# Substitutions in a minibinder against a RelE/ParE family toxin

The target is a type II toxin-antitoxin system RelE/ParE family toxin from Roseobacteraceae.

Target sequence: MKPKRVTPAADEALAAIFDYINADNPEAAARYYSTALDTFFGLPDGFVPHRASDSLPEVIRALPVPGFGGYTLRIAILDDAVYLITALRPGLTDKMKDDRTLPGWDEV

Starting binder sequence: DELKEAAKKIKKIIKKLKKALKNPGKPTKELKKVEKETKKEVSEILQEAEDAQLTGDGDEVKEYRDLLIEYHSLMAPLRKKIRAQ

The two are predicted to dock like this:
Amino acid sequence: MKPKRVTPAADEALAAIFDYINADNPEAAARYYSTALDTFFGLPDGFVPHRASDSLPEVIRALPVPGFGGYTLRIAILDDAVYLITALRPGLTDKMKDDRTLPGWDEV
Amino acid sequence: DELKEAAKKIKKIIKKLKKALKNPGKPTKELKKVEKETKKEVSEILQEAEDAQLTGDGDEVKEYRDLLIEYHSLMAPLRKKIRAQ
């Protein structure tokens, strides 16, 4: 089983999304946090999600967060580990998604 | 038993946050210090517990995740208290 690693940028992104949801719905914030991490840590060995962006390295993939429409995770599948790069809220342009992915990618 | 150790550390942090939130006379500077130090401690715990999260027992992982959720739930009102001062 390949190791799974969470970048500091991804931790901050998860916390920021938690805070955003928690302002109106604490129960949904808790579900989001648990679901996002369960989705990442539960990714099957050898499963390769869709490529996240034509403008980023091919190893960077996108995962939806089940039950949270428009919320996605950006991961990088490398030889040494699978990295959680960031988490994204709905309503971002493609450029904003890519720009928010780069800091976590730089920490790999 | 790395998840249980990480959970124990998060429980201590939760106690510190609850105490800080209940003390009406605490200076804003001290609250900011608590916030900054707590974020750093939690970041280190998260990194130390990564492998255990992958291989850990489902009940232990859930307990650890529930404690992290409680931590995040306390950080939001702490930041609000800092802003109000």

All structures and effects described here are computed predictions, and none has been measured in the laboratory.

## Helices 2 and 3 of the binder

In round 1, the binder receives p.Glu50Met/p.Arg79Tyr, and predicted affinity falls sharply. Originally, Glu50 in helix 2 lies against target Arg5 and hydrogen-bonds to the backbone of target Val6, while Arg79 in helix 3 forms a salt bridge with target Asp19. The variant cannot be placed reliably on the target. Losing these polar interactions is a plausible cause, but the two effects cannot be separated.

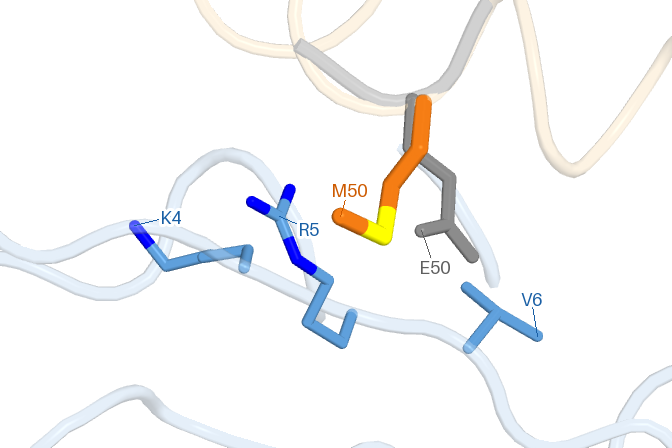
Position 50 with p.Glu50Met, overlaid on the earlier pose near target Lys4, Arg5 and Val6, with the old side chain gray, the new one orange and target residues blue. Throughout, dashed lines are the polar contacts of just the one model drawn; the text goes by what most predictions agree on, which may be fewer bonds.

Round 2 introduces p.Leu68Gln in helix 3, which is expected to enhance affinity. Like leucine, glutamine rests against target Tyr33, but its amide also hydrogen-bonds to it, and binder Arg65 gains contact with target Tyr33 and Ser34. Either change may explain the benefit. This variant becomes the best design so far.

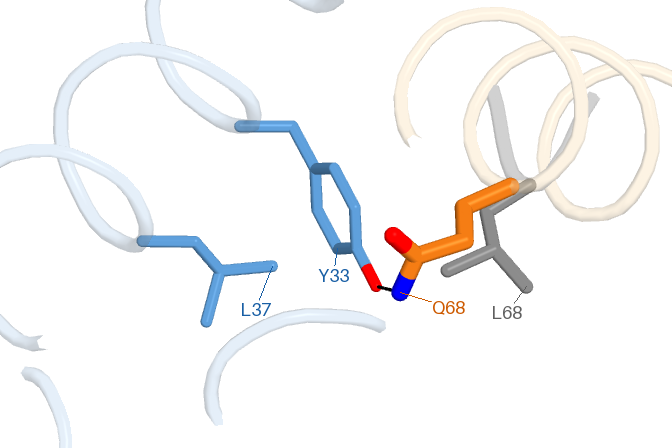
The p.Leu68Gln substitution beside target Tyr33 and Leu37.

## Helix 2 and the target's N-terminus

With p.Leu54Tyr in round 3, predicted affinity falls steeply. Both side chains touch target Met1, Pro3, Lys4 and Phe41, so the contacts do not explain the loss.

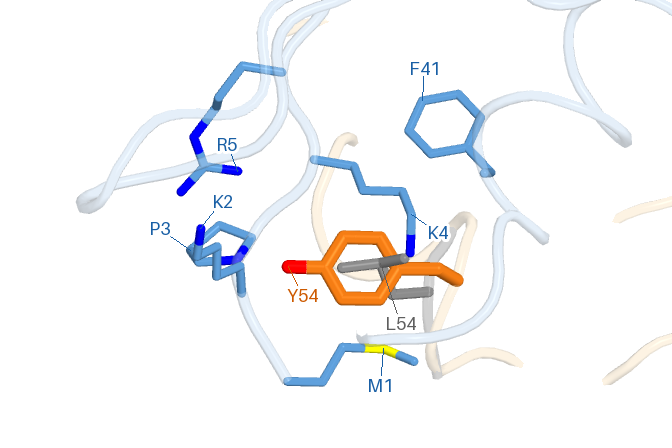
The p.Leu54Tyr substitution among target Met1, Pro3, Lys4 and Phe41.

Round 4 tests p.Leu54Trp, which is expected to reduce affinity. Tryptophan retains leucine's partners and adds target Lys2, while binder Glu50 reaches target Phe41. Aromatic rings may fit this site poorly despite the extra contact, although size alone is no explanation, since the smaller tyrosine fares worse. Leu54 stays.

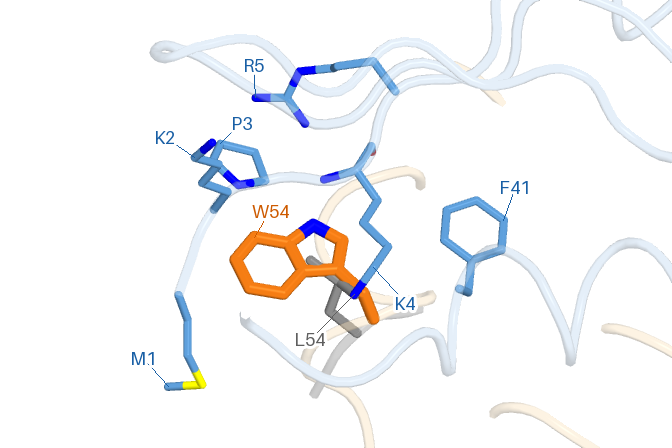
The p.Leu54Trp substitution with target Met1 through Arg5 and Phe41.

## The target's helical face and N-terminal strand

Round 5 makes p.Ile69Leu in helix 3, and predicted affinity falls. Isoleucine contacts target Phe18, Ala30 and Tyr33, whereas leucine misses Phe18. Because the two are isomers, the position of the branch appears to matter on this hydrophobic patch.

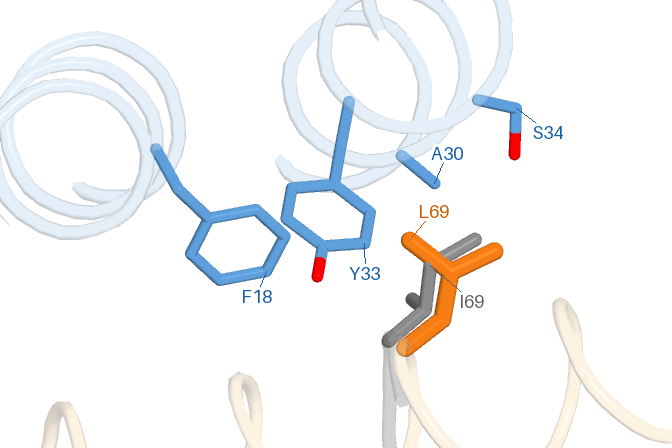
The p.Ile69Leu substitution near target Phe18, Ala30 and Tyr33.

The helix 2 pair p.Asp51Tyr/p.Leu54Arg, in round 6, is expected to reduce affinity greatly. Tyr51 gives up aspartate's salt bridge with target Arg5 and finds no stable partner. Arg54 keeps target Lys4 and Phe41 but loses Met1 and Pro3, and binder Glu50 no longer bonds to the target Val6 backbone. Making the binder more positive beside this basic stretch of the target may be unfavorable.

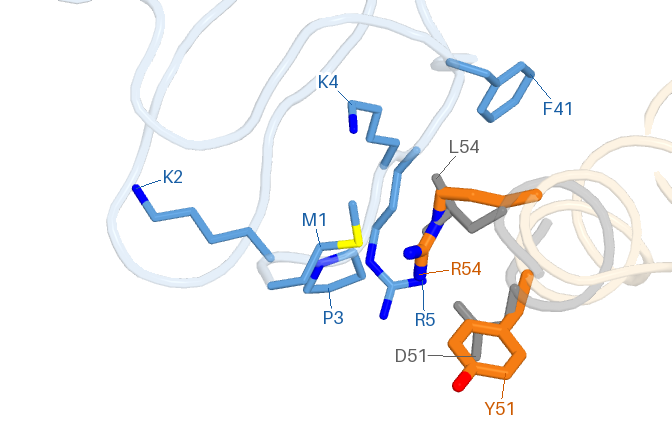
The p.Asp51Tyr/p.Leu54Arg pair beside target Met1 through Arg5 and Phe41.

Round 7 combines p.Glu50Phe/p.Ile69Met, and predicted affinity falls markedly. Phe50 replaces glutamate's salt bridge to target Arg5 and bond to Val6 with a backbone hydrogen bond to Arg5 and packing along target Arg5 through Pro8 and Tyr83. Met69, like leucine, misses target Phe18. The binder shifts: its Leu46, Gln47 and Gln53 gain target Asp11, Pro8 and the Val6 backbone, respectively, while its Gln53, Leu54 and Arg65 leave target Phe41, Lys4 and Tyr33. The new contacts apparently do not compensate for those lost.

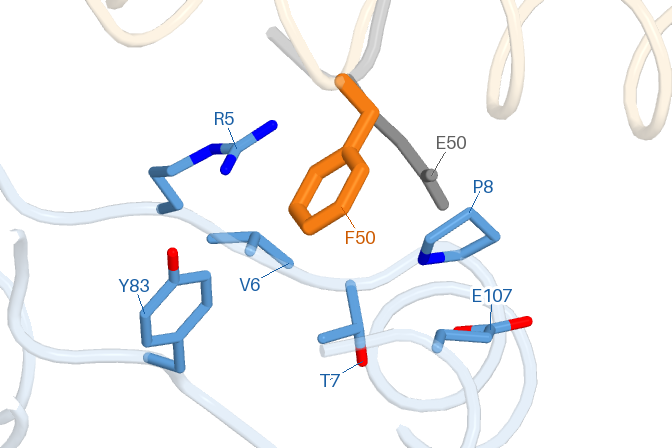
The p.Glu50Phe substitution near target Arg5 through Pro8 and Tyr83, with the old binder overlaid on the new pose.

Under p.Ile69Tyr in round 8, predicted affinity falls sharply. No dependable binding arrangement emerges, suggesting that the ring is too bulky for isoleucine's place among target Phe18, Ala30 and Tyr33.

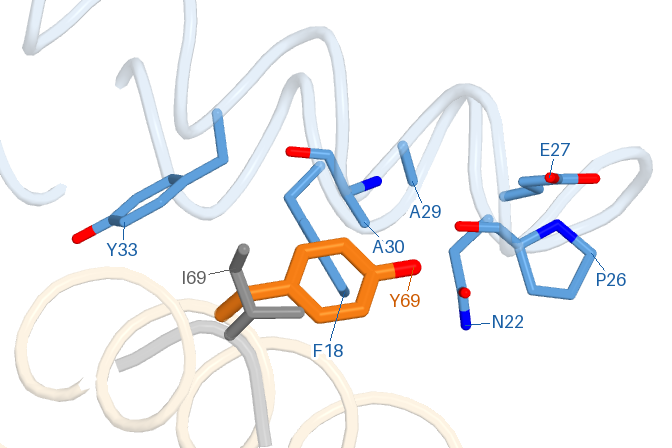
The p.Ile69Tyr variant overlaid on the earlier pose near target Phe18, Ala30 and Tyr33.

Round 9 brings p.Arg65Trp to helix 3 and is expected to reduce affinity substantially. Arginine lies along target Tyr33, Ser34 and Leu37 and forms a salt bridge with Asp38. Tryptophan touches target Ser34, Leu37, Asp38 and Phe41 but leaves Tyr33 and cannot pair with the acidic charge, which probably contributes to the loss.

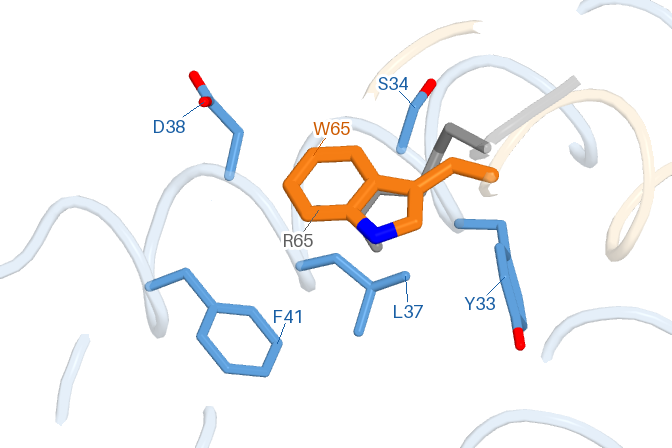
The p.Arg65Trp substitution with target Tyr33, Ser34, Leu37, Asp38 and Phe41.

In round 10, the substitutions are p.Lys39Tyr/p.His72Tyr, and predicted affinity falls steeply. Beforehand, Lys39 in helix 2 forms a salt bridge with target Glu12, and His72 in helix 3 sits against target Ala15, Phe18 and Tyr33, hydrogen-bonding to the last. The variant's placement is uncertain. Lost charge pairing, crowding at position 72, or both could be responsible.

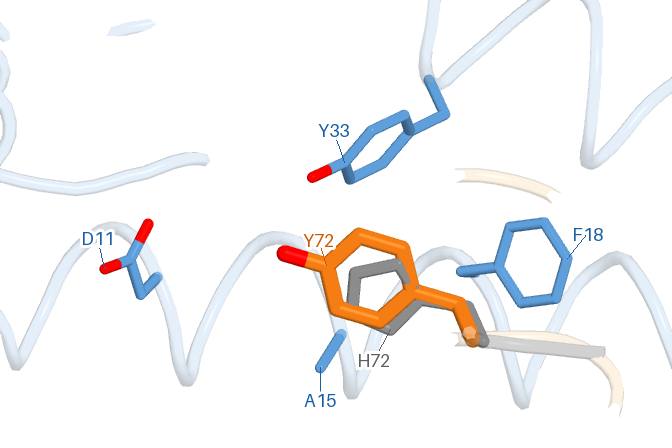
The p.His72Tyr substitution overlaid on the earlier pose near target Ala15, Phe18 and Tyr33.

Round 11 applies p.Arg65Phe/p.Ile69Val, which is expected to reduce affinity greatly. Phe65 retains only target Leu37, forfeiting the Asp38 salt bridge, and the shorter Val69 does not reach target Phe18. Both losses echo the single substitutions, though their shares here are unknown.

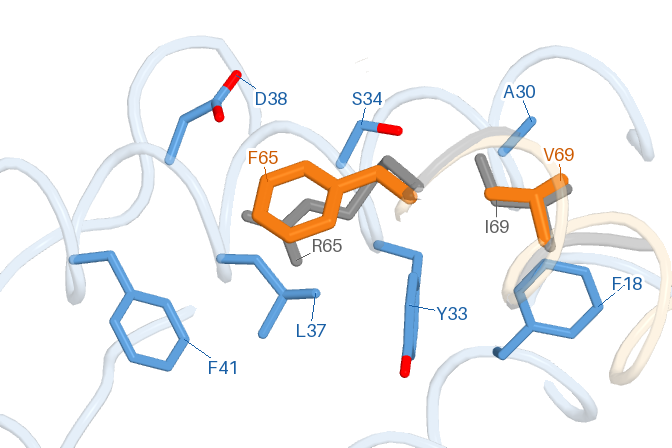
The p.Arg65Phe/p.Ile69Val pair facing target Phe18, Tyr33, Leu37 and Asp38.

With p.Glu50Lys/p.Asp51Glu in round 12, predicted affinity falls far below that of the best design so far. Both original residues form salt bridges with target Arg5, and the variant yields no trustworthy complex. Since position 51 stays acidic, charge reversal at position 50 is the likelier cause, though it is not tested alone.

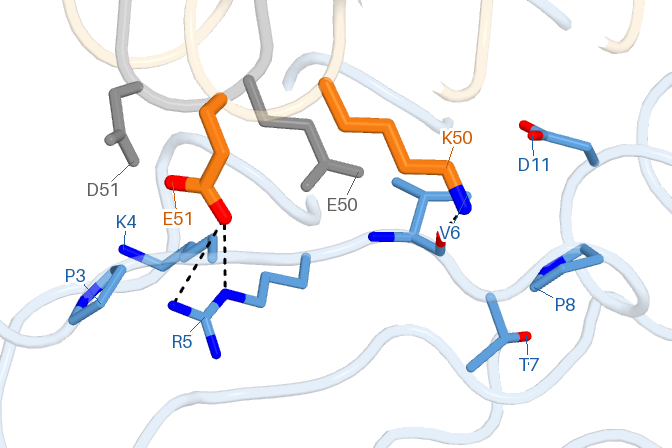
The p.Glu50Lys/p.Asp51Glu pair near target Lys4, Arg5 and Val6.

Round 13 introduces p.Ile69Arg, and predicted affinity falls sharply. The binder has no reliable modelled position, perhaps because a long, charged side chain is ill suited to isoleucine's hydrophobic site at target Phe18, Ala30 and Tyr33. The best design so far still carries only p.Leu68Gln.

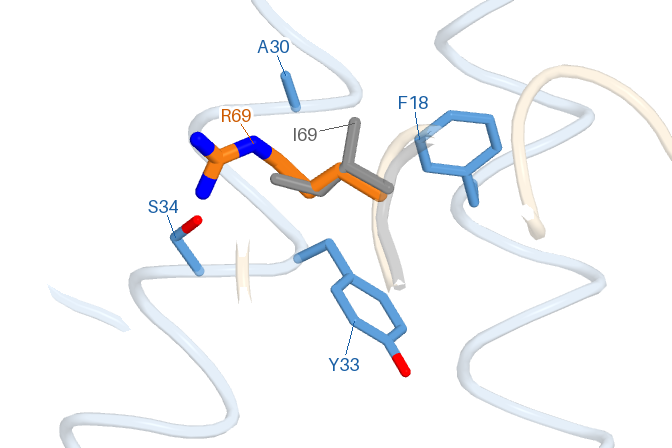
The p.Ile69Arg variant overlaid on the earlier pose beside target Phe18, Ala30 and Tyr33.

## The surfaces around target Phe18 and Arg5

Round 14 pairs p.Leu46Ala/p.Ser73Phe, and predicted affinity rises. In helix 2, Leu46 only grazes target Asp11, and alanine has no lasting contact. In helix 3, Ser73 just brushes target Phe18, whereas phenylalanine lies against Phe18, Asn22, Pro26 and Ala30. Covering this largely nonpolar surface plausibly supplies the gain, although neither substitution is isolated. Binder Gln68 loses its hydrogen bond to target Tyr33. Both substitutions are carried forward.

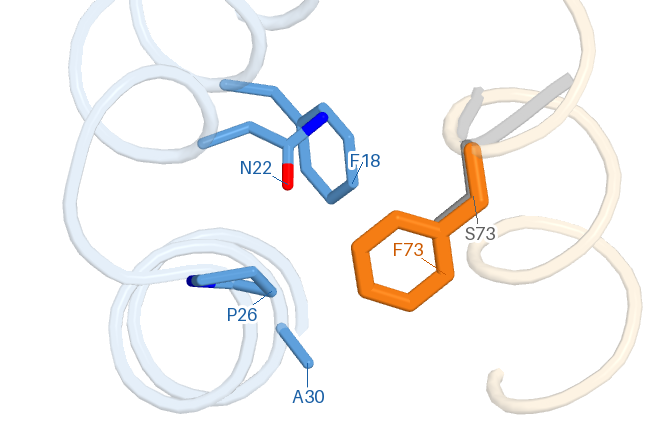
The p.Ser73Phe substitution among target Phe18, Asn22, Pro26 and Ala30.

In round 15, p.Asp51Glu/p.Leu54Ala leaves predicted affinity essentially unchanged. Binder positions 50 and 51 both lose their salt bridges with target Arg5. Ala54 gives up leucine's contacts with target Met1, Pro3 and Lys4 and only skims Phe41. These interactions thus seem dispensable here, and earlier losses at position 54 may reflect the incoming side chains more than leucine's removal. The pair is not retained.

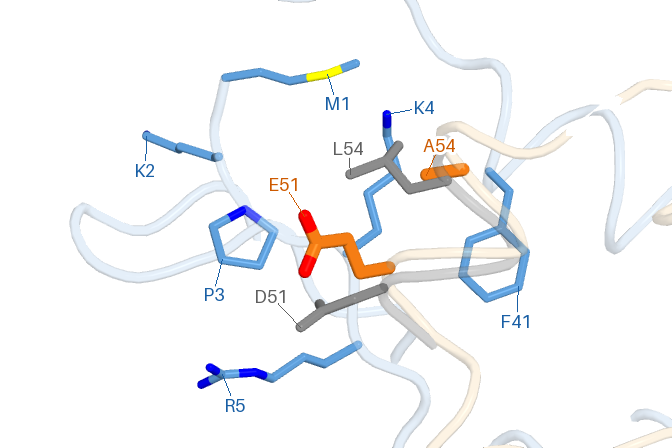
The p.Asp51Glu/p.Leu54Ala pair with target Met1 through Arg5 and Phe41.

Round 16 places p.His72Met/p.Ala76Ser in helix 3 and is expected to enhance affinity. Met72 preserves histidine's packing against target Ala15, Phe18 and Tyr33, without the hydrogen bond to Tyr33. Where Ala76 scarcely reaches target Asn22, Ser76 hydrogen-bonds to target Asp19 and Asn22 and touches Phe18. Binder Arg65, Gln68 and Ile69 all lose contact with target Tyr33. The new hydroxyl bonds, methionine's flexible fit, or both may outweigh these losses, and the pair is kept.

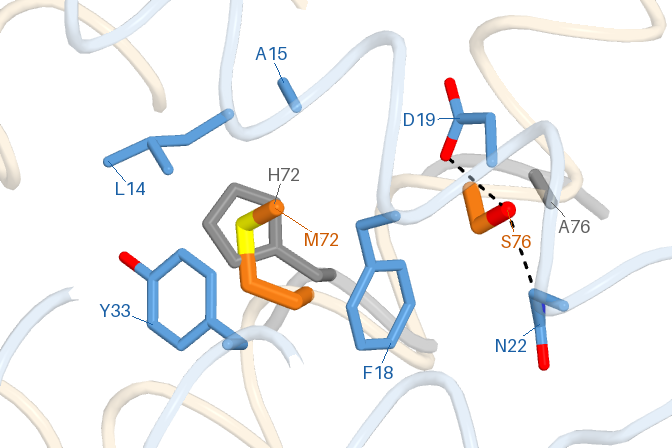
The p.His72Met/p.Ala76Ser pair near target Ala15, Phe18, Asp19, Asn22 and Tyr33.

## The whole interface

The best design overall carries p.Leu46Ala/p.Leu68Gln/p.His72Met/p.Ser73Phe/p.Ala76Ser, and its predicted affinity is far above that of the starting binder.

Final binder sequence: DELKEAAKKIKKIIKKLKKALKNPGKPTKELKKVEKETKKEVSEIAQEAEDAQLTGDGDEVKEYRDLQIEYMFLMSPLRKKIRAQ

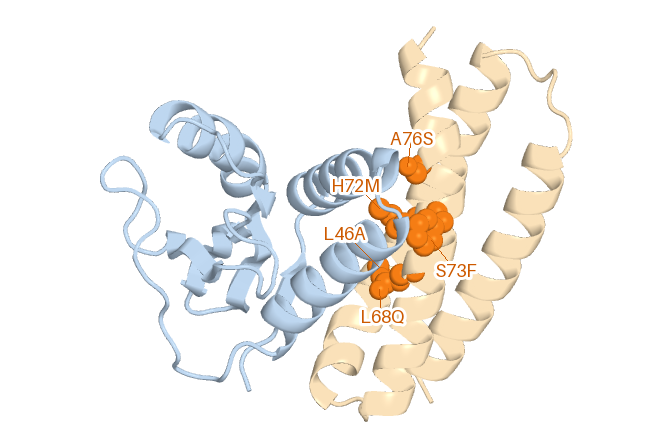
The final complex, with the target pale blue, the binder pale orange and side chains that differ from the start as orange spheres.

In this confidently modelled interface, the predictions favor a helix 3 that covers the hydrophobic surface around target Phe18, Ala30 and Tyr33, using binder Ile69, Met72 and Phe73. Isoleucine outperforms every replacement tried at position 69, although it ultimately contacts only target Ala30. Around this patch, they favor matched polar partners: binder Ser76 for target Asp19 and Asn22, binder Arg79 for target Asp19, and binder Arg65 for target Asp38. Binder Gln68 helps when introduced, but its contact does not persist. Support for Met72, Phe73, Ser76 and Arg79 comes only from paired substitutions.

On helix 2, the predictions favor keeping Glu50, whose bond to the target Val6 backbone may matter more than the salt bridges to target Arg5, and an aliphatic residue at position 54. They disfavor added positive charge near the target's basic N-terminus, aromatic rings at binder positions 54 and 65, and bulky or charged side chains at position 69.